# Tuning an antibody Fv against an SH3 domain-containing protein

Our target was an SH3 domain-containing protein, shown here in whole or in part: MSTNFELRRQTDDLVYSFARADRPDGLLGFKRADRDLWIVFKGRLGWVAWDDENQVVAGRPWNVLPEDQPADCPPQGDWVSKKGNRSYVYELVHVNPSDP

The starting Fv, numbered sequentially along each chain, was: VH: EVQLQESGPSLVKPSQTLSLTCSVTGDSVDEHLWSWIRKFPGNKLEYMGYIHDDGDLEYHPSLKSRISITRDTSKNQYYLQLNSVTTEDTATYYCARGQVGYWGQGTSVTVSS VL: DIVLTQSPATLSVTPGDSVSLSCRASQSVNDRLHWYQQKSHESPRLLIKYATRLLSGIPSRFSGSGSGTDFTLSINSVETEDFGMYFCQQTYKFPFTFGGGTKLEIK

Here is the predicted structure of the unmutated complex.
């Protein structure tokens, strides 16, 4: 499996790609191709963008409660993250696996 | 609303350096991607490169030896420098925010003796 | 580099006609194909992102379709303000590239 999801930054169309990968803790995870950043299900928090190096939440779905989220994949739509003193909005899009 | 305005010389001699400025209002050049694109006579477009909000650069491989994109956050401007120009660099040059989207008005540059 | 081939090079039509413009990629670009319009003496204007997403403020007579390698921009009932150049752009793989353009002109 290659790319499962993209985060598309709304202001400039910067795109980050995520694909299913094994997590050290054995849980379901999707890893960003270029960094140790993950999309994972974090219990009561639901799906989050998770920075494994710093052990912090880097982003969250906008206005989708954890109980309304799919159990086996991150919700599509707006996700919000913070970079420095500015918040960025991404759209999470489920994509077909790319044909290498 | 974001506005981008290119400025610089309209005529440059071969072998000289082309230097252009993009002045940005309504947004900050230390955020987003900021691009240079050019349109040659005959309607051929080339995406020259961009500067990332963290300062990383991407340059078209054919230009990599002679292009420089920089920014000055205190003036809210970013710049194109293209060294050793030839007549084949004659084009309209656009600055733009992002990989897709909003372009400035463009500035016509002729490279001629 | 990913080559985008636009056809036809020129399309001569009467206002009211419906037209389709083609963009073909030398390899799959998934849906990361975008359409611009450029009228005389203006900068390019983005019409459609990601193959099918019409930008706010663009008339609904414009639509986009396709994915992978074959993409189409459709204009339903061409209006006089629609004449000009149309370009496709891919942002799947750097360097990002443009098609050679289709000129839409009055018959």
């Amino acid at each position: 499996m290659s790319t499962n999801f993209e985060l598309r930054r709304q202001t400039d169309d910067l795109v980050y790609s995520f694909a299913r990968a094994d997590r050290p803790d054995g849980l379901l995870g999707f890893k960003r191709a270029d960094r140790d950043l993950w999309i994972v299900f974090k219990g009561r928090l639901g799906w989050v963008a998770w920075d494994d190096e710093n052990q912090v939440v880097a982003g969250r779905p906008w206005n989708v409660l954890p109980e309304d989220q799919p159990a086996d994949c991150p919700p599509q739509g707006d996700w919000v993250s913070k970079k420095g003193n500015r918040s960025y909005v991404y759209e999470l899009v489920h994509v077909n696996p790319s044909d290498p | 609303e974001v506005q981008l305005q290119e400025s610089g010389p309209s005529l440059v001699k071969p072998s000289q350096t082309l230097s252009l400025t993009c002045s940005v209002t309504g947004d900050s050049v230390d955020e987003h991607l900021w691009s240079w694109i050019r349109k040659f006579p005959g309607n051929k477009l080339e995406y020259m490169g961009y500067i990332h909000d963290d300062g990383d650069l991407e340059y078209h491989p054919s230009l990599k030896s002679r292009i420089s994109i920089t920014r000055d956050t205190s003036k809210n401007q970013y710049y194109l420098q293209l060294n050793s120009v030839t007549t084949e660099d004659t084009a309209t040059y656009y600055c733009a925010r992002g990989q897709v989207g909003y372009w400035g008005q463009g500035t016509s540059v002729t490279v001629s003796s | 580099d990913i080559v985008l081939t636009q056809s036809p090079a020129t399309l001569s039509v009467t206002p009211g006609d419906s037209v389709s413009l083609s963009c073909r990629a030398s390899q799959s670009v998934n849906d990361r194909l975008h359409w611009y319009q450029q009228k005389s003496h203006e900068s390019p204007r983005l019409l459609i992102k990601y193959a099918t997403r019409l930008l706010s403020g663009i008339p609904s007579r414009f639509s986009g379709s396709g994915s992978g390698t074959d993409f189409t921009l459709s204009i339903n009932s061409v209006e006089t303000e629609d004449f000009g150049m149309y370009f496709c752009q891919q942002t799947y793989k750097f360097p990002f590239t443009f098609g050679g353009g289709t000129k839409l002109e009055i018959k």

Please take every structure and binding effect here as a computed prediction, not a measurement.

## 1. Heavy-chain D53N and light-chain Y50W

We began with heavy-chain D53N and light-chain Y50W, a pair predicted to be very harmful. In the parent sequence, our best design at any given point, Asp53 in CDR-H2 formed salt bridges with the target's Arg9 and Lys83. Tyr50 in CDR-L2 lay against target Arg8 and Asp13 and hydrogen-bonded to the latter.

Asparagine removed a charge, while tryptophan replaced a hydroxyl-bearing ring with a bulkier one. The mutant could not be placed reliably on the target, and either substitution might have been responsible.

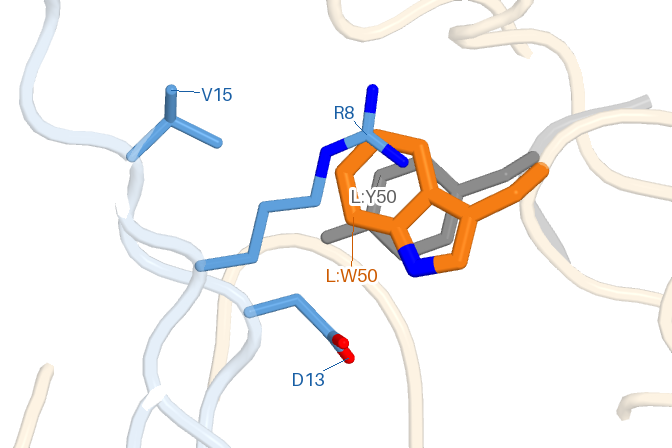
Light-chain Y50W is shown near target Arg8, Asp13 and Val15, with the old side chain gray, the new one orange and target residues blue. These views use one predicted model apiece and draw its polar contacts as dashes; the text counts only contacts that most of the models share.

## 2. Heavy-chain H32Q and light-chain Y50L

Heavy-chain H32Q with light-chain Y50L scored far below the parent sequence. His32 in CDR-H1 had hydrogen-bonded to target Thr11 and rested against Thr11 and Asp12. Glutamine can still form hydrogen bonds, but leucine could supply neither the ring nor the hydroxyl of Tyr50. With no dependable model of the complex, we could not divide the blame.

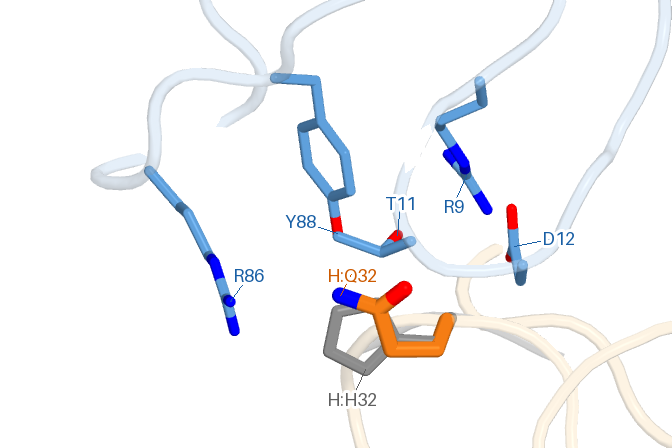
Heavy-chain H32Q is overlaid on the parent's pose near target Thr11, Asp12 and Arg86.

## 3. Heavy-chain H52D and D53L

Next came heavy-chain H52D and D53L, neighbors in CDR-H2, which together were expected to hurt. His52 had touched target Leu14. Its replacement picked up a salt bridge with Arg9 but sat close to the like-charged Asp12. Leu53 kept only packing contacts with target Arg9 and Lys83, while heavy-chain Asp56 gained a salt bridge with target Arg35. Moving the acid one position along apparently did not make up for what was lost.

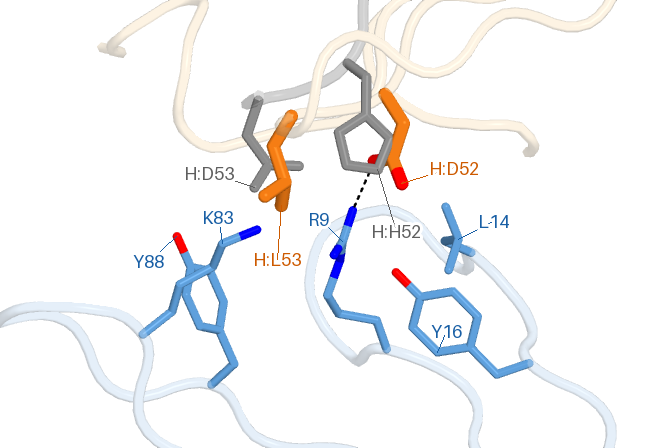
Heavy-chain H52D and D53L are shown with target Arg9, Leu14 and Lys83.

## 4. Heavy-chain E58K

Heavy-chain E58K was predicted to be harmless, scoring about level with the parent sequence. Neither side chain at this CDR-H2 position made lasting contact with the target, which probably explains why even a charge reversal mattered so little. We kept Glu58.

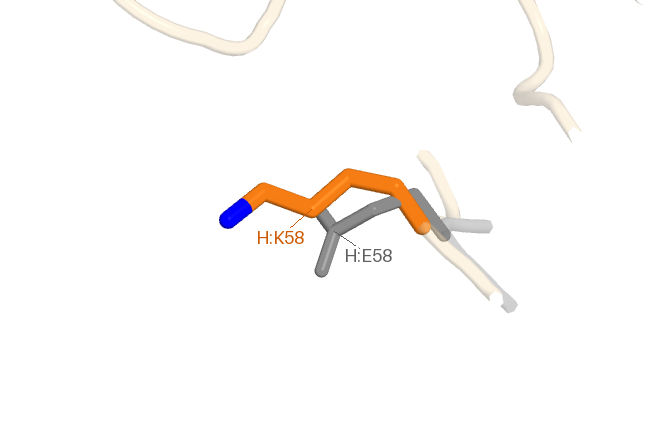
Heavy-chain E58K is shown with no target residue near enough to draw.

## 5. Heavy-chain H32S

Heavy-chain H32S scored above the parent sequence and took its place. Serine gave up the histidine's hydrogen bond to target Thr11 and only grazed Arg9, Thr11, Asp12 and Arg86. Next door, heavy-chain Glu31 gained a backbone hydrogen bond to target Tyr88, while heavy-chain Leu33 lost touch with target Leu14. CDR-H1 may have settled more comfortably, though the contacts alone did not explain the gain.

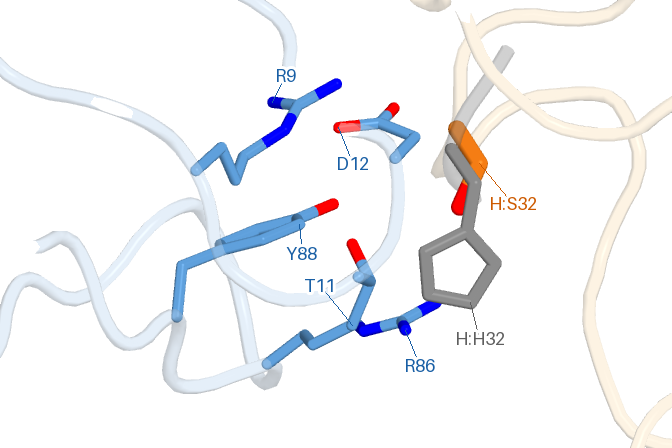
Heavy-chain H32S is shown among target Arg9, Thr11, Asp12, Arg86 and Tyr88.

## 6. Heavy-chain L33I and G98W

The mutant carrying heavy-chain L33I and G98W was expected to hurt binding badly. Leu33 in CDR-H1 had packed against target Asp12 and hydrogen-bonded to it through the backbone, and Gly98 in CDR-H3 had just brushed the same residue. No convincing bound arrangement emerged. A tryptophan may have been too large for that spot, although isoleucine's branching close to the backbone could also have interfered.

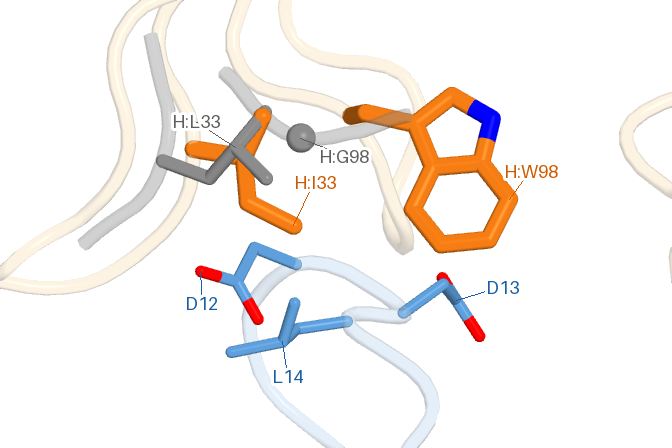
Heavy-chain L33I and G98W are overlaid on the parent's pose beside target Asp12, Asp13 and Leu14.

## 7. Heavy-chain D53R

On its own, heavy-chain D53R scored far below the parent sequence. Think about what Asp53 faced: the target's Arg9 and Lys83, both positive. Arginine brought a long, positive side chain to that patch, and the binding pose became uncertain. Repulsion and lost salt bridges were the likely causes, consistent with the setbacks of the mutants that had left this position uncharged.

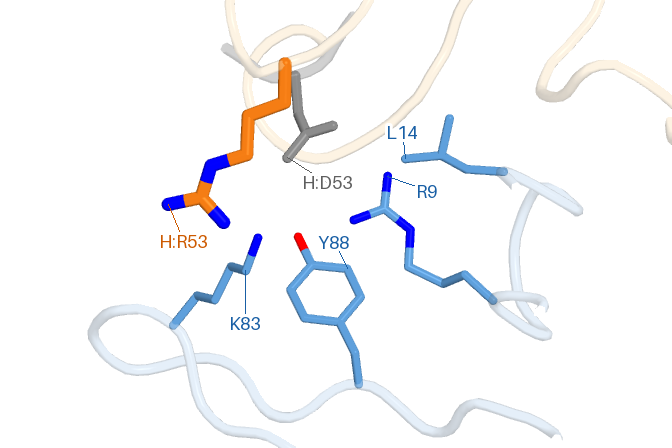
Heavy-chain D53R is shown with target Arg9, Leu14, Lys83 and Tyr88.

## 8. Heavy-chain S32Y

Heavy-chain S32Y was predicted to make little difference, so serine stayed. Where serine had made only glancing contacts, tyrosine pressed against target Thr11, Asp12 and Tyr88. The salt bridge to target Arg86 passed from heavy-chain Asp27 to Asp30, Glu31 lost its backbone bond to Tyr88, and Leu33 shifted from target Asp12 to Leu14. Gains and losses seemed to cancel. Notice that a large ring fitted here, so small size alone could not explain serine's advantage over histidine.

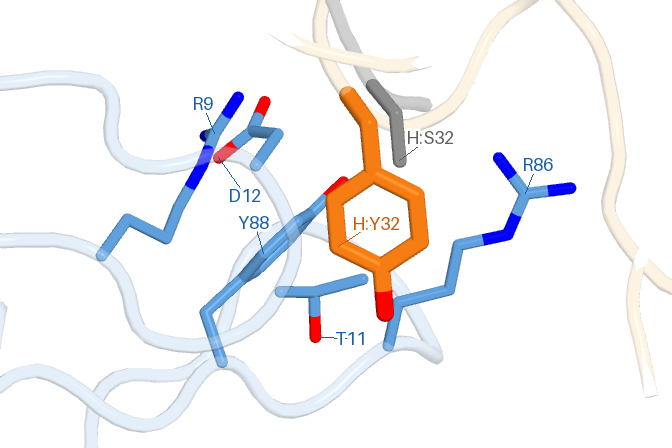
Heavy-chain S32Y is shown near target Thr11, Asp12, Arg86 and Tyr88.

## 9. Light-chain Y50R

Light-chain Y50R was predicted to be severely harmful, and it yielded no trustworthy pose. Tyr50 had served both a basic and an acidic target residue, Arg8 and Asp13. Arginine might have suited Asp13, but it would have crowded positive charge beside Arg8. Since tryptophan and leucine had also appeared in poorly scoring mutants, the site plausibly needed tyrosine's particular combination of neutral ring and hydroxyl.

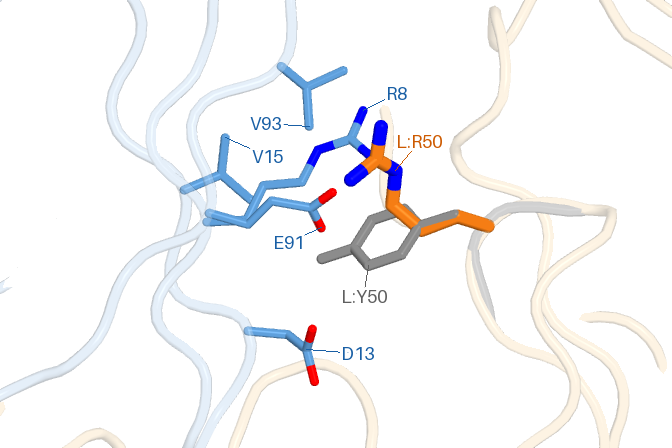
Light-chain Y50R is overlaid on the parent's pose near target Arg8, Asp13 and Glu91.

## 10. Light-chain N30R

Light-chain N30R was expected to help, and we carried it forward. Asn30 in CDR-L1 had made no consistent contact with the target. The longer arginine reached target Glu6 for a salt bridge and lay against Val95 and Asp99. Its charge may have been especially welcome because light-chain Asp31 also sat near Glu6, acid beside acid.

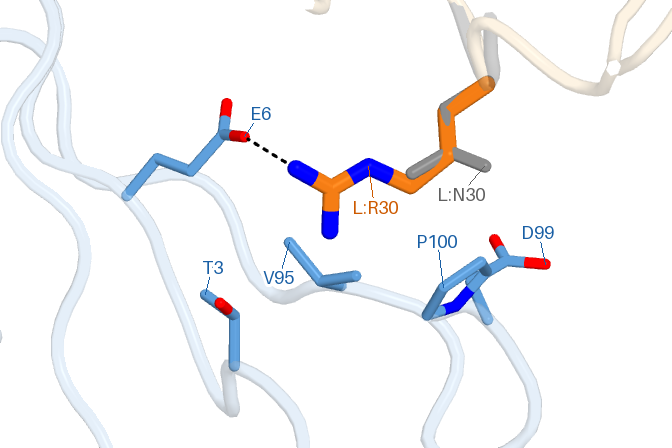
Light-chain N30R is shown with target Glu6, Val95 and Asp99.

## 11. Heavy-chain L33Y and light-chain Y92L

Heavy-chain L33Y with light-chain Y92L was predicted to be harmless but no improvement, and the parent sequence stood. Tyr33 preserved leucine's backbone bond and packing with target Asp12, and added contact with Leu14. In CDR-L3, Leu92 lost the tyrosine's hydrogen bond to the backbone of target Pro100.

CDR-H2 adjusted too. Heavy-chain Asp54 took over from His52 in hydrogen-bonding to target Tyr16 and paired with target Arg32, while heavy-chain Asp53 came close to the like-charged Asp12. The substitutions may each have been neutral, or may have offset each other.

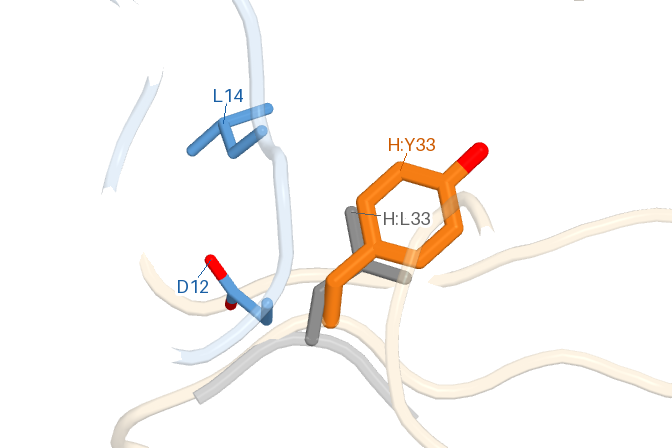
Heavy-chain L33Y is shown beside target Asp12 and Leu14.

## 12. Heavy-chain G98P

Heavy-chain G98P scored below the parent sequence. Glycine had skimmed target Asp12, whereas proline leaned on Asp13, as heavy-chain Leu33 and Gln99 now did. Gln99 traded its backbone-to-backbone bond with Asp12 for a backbone bond to Asp13. Farther off, heavy-chain Glu31 lost its bond to target Tyr88, and light-chain Lys49 stopped packing against Asp13. Together with the tryptophan mutant, this suggested that position 98 needed glycine's compactness or flexibility.

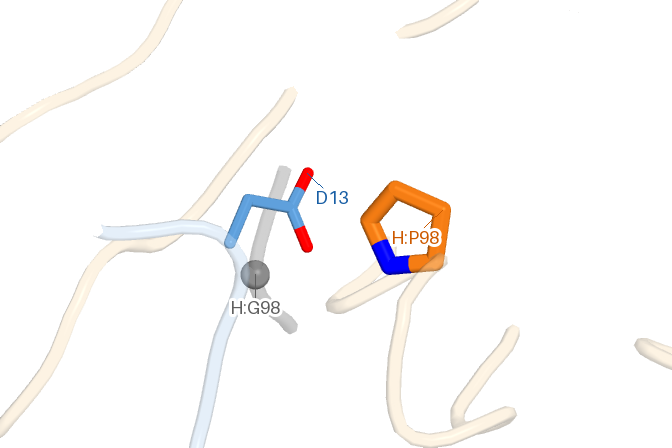
Heavy-chain G98P is shown near target Asp13, with the old binder overlaid on the new pose.

## 13. Light-chain R32W and Y50Q

Combining light-chain R32W and Y50Q was expected to hurt a great deal. Arg32 in CDR-L1 had formed a salt bridge with target Glu6 and rested on Val15. Tryptophan removed that charge, while glutamine removed the ring that had met target Arg8 and Asp13. The modeled complex was too uncertain to show new contacts, and both losses may have contributed.

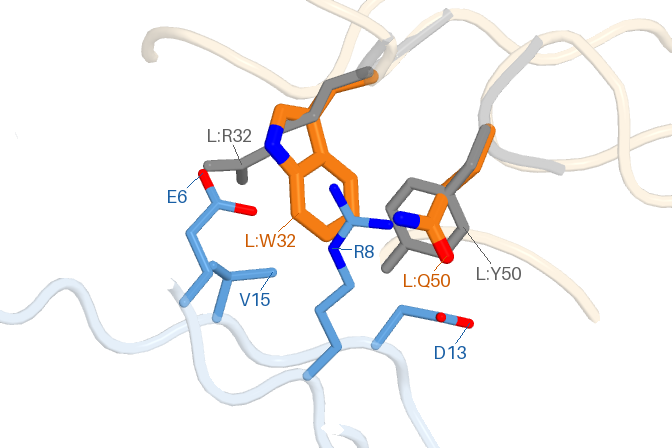
Light-chain R32W and Y50Q are overlaid on the parent's pose near target Glu6, Arg8, Asp13 and Val15.

## 14. Heavy-chain H52D and light-chain Y92L

Heavy-chain H52D with light-chain Y92L was predicted to be helpful, and this mutant became the parent sequence. His52 had touched target Leu14 and hydrogen-bonded to Tyr16, and Tyr92 had bonded to the backbone of target Pro100. Neither replacement held a steady contact, so the contacts offered no explanation, and neither substitution could claim the credit alone. Unlike the earlier H52D mutant, this one retained Asp53.

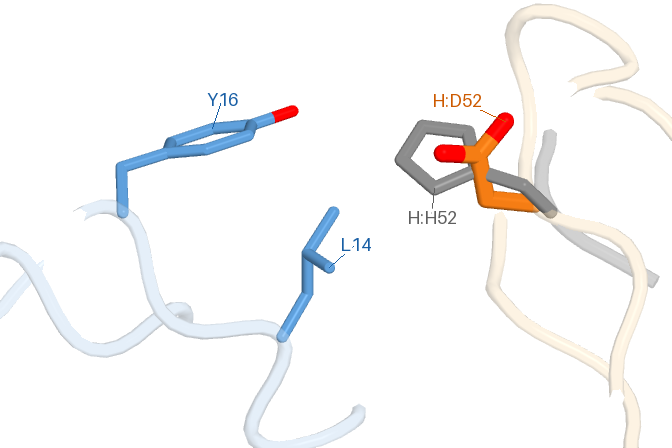
Heavy-chain H52D is shown near target Leu14 and Tyr16.

## 15. Heavy-chain E31A and Q99P

Heavy-chain E31A and Q99P together scored above the parent sequence, and both were kept. Ala31 gave up the glutamate's salt bridge with target Arg86 but retained the packing there and the backbone bond to Tyr88. Pro99 exchanged glutamine's backbone bond with target Asp12 for packing against Asp13 and Leu14. Heavy-chain Arg97 also replaced Leu33 in packing against Asp12. Proline may have steadied CDR-H3 in a useful shape, but we could not separate its effect from alanine's.

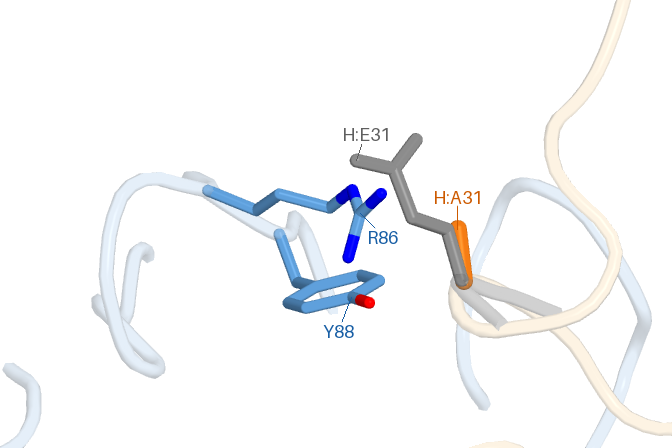
Heavy-chain E31A is shown with target Arg86 and Tyr88.

## 16. Light-chain D31E and Y50Q

Light-chain D31E with Y50Q was predicted to be harmful and was set aside. Glu31 behaved like the aspartate, pairing with target Arg8 while remaining near the like-charged Glu6. Gln50 still touched Arg8 but lost both the packing and the hydrogen bond with target Asp13. That made Y50Q the likelier cause, though it was never tested alone.

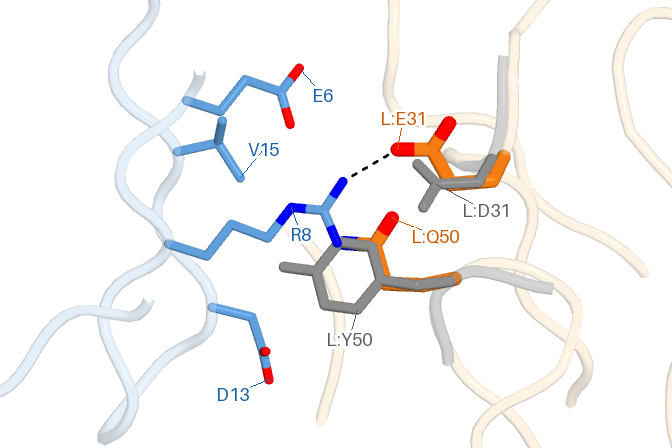
Light-chain D31E and Y50Q are shown with target Glu6, Arg8, Asp13 and Val15.

## What the predictions favored

The best design came from mutant 15: VH: EVQLQESGPSLVKPSQTLSLTCSVTGDSVDASLWSWIRKFPGNKLEYMGYIDDDGDLEYHPSLKSRISITRDTSKNQYYLQLNSVTTEDTATYYCARGPVGYWGQGTSVTVSS VL: DIVLTQSPATLSVTPGDSVSLSCRASQSVRDRLHWYQQKSHESPRLLIKYATRLLSGIPSRFSGSGSGTDFTLSINSVETEDFGMYFCQQTLKFPFTFGGGTKLEIK

It carried heavy-chain E31A, H32S, H52D and Q99P, plus light-chain N30R and Y92L. It scored far above the starting Fv, with a confidently modeled interface.

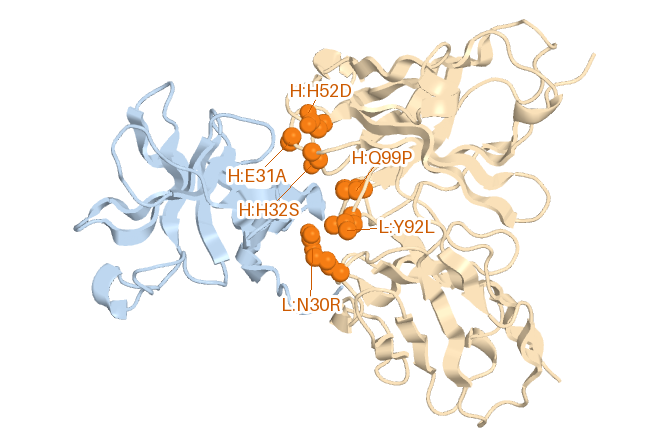
The final complex shows the target in pale blue and the binder in pale orange, with side chains that differ from the start as orange spheres.

So what did this target want? The predictions favored a binder that closely covered its stretch from Thr11 to Val15. Heavy-chain Ser32, Leu33, Arg97, Pro99 and Val100 met it with packing and hydrogen bonds involving the backbone. Light-chain Lys49 paired with target Asp13, and light-chain Tyr50 offered its ring and hydroxyl to Arg8 and Asp13.

Around that center, the predictions favored opposite charges. Heavy-chain Asp53 faced target Arg9 and Lys83, supported by Asp54 and Asp56 near Arg35 and by Asp30 at Arg86. On the light chain, Arg30 and Arg32 met target Glu6, Asp31 met Arg8, and Arg53 met Glu91.

There was room for tyrosine at heavy-chain positions 32 and 33, and for either charge at 58. The predictions argued against replacing light-chain Tyr50, removing or reversing the charge of heavy-chain Asp53, and putting bulk or rigidity in place of heavy-chain Gly98.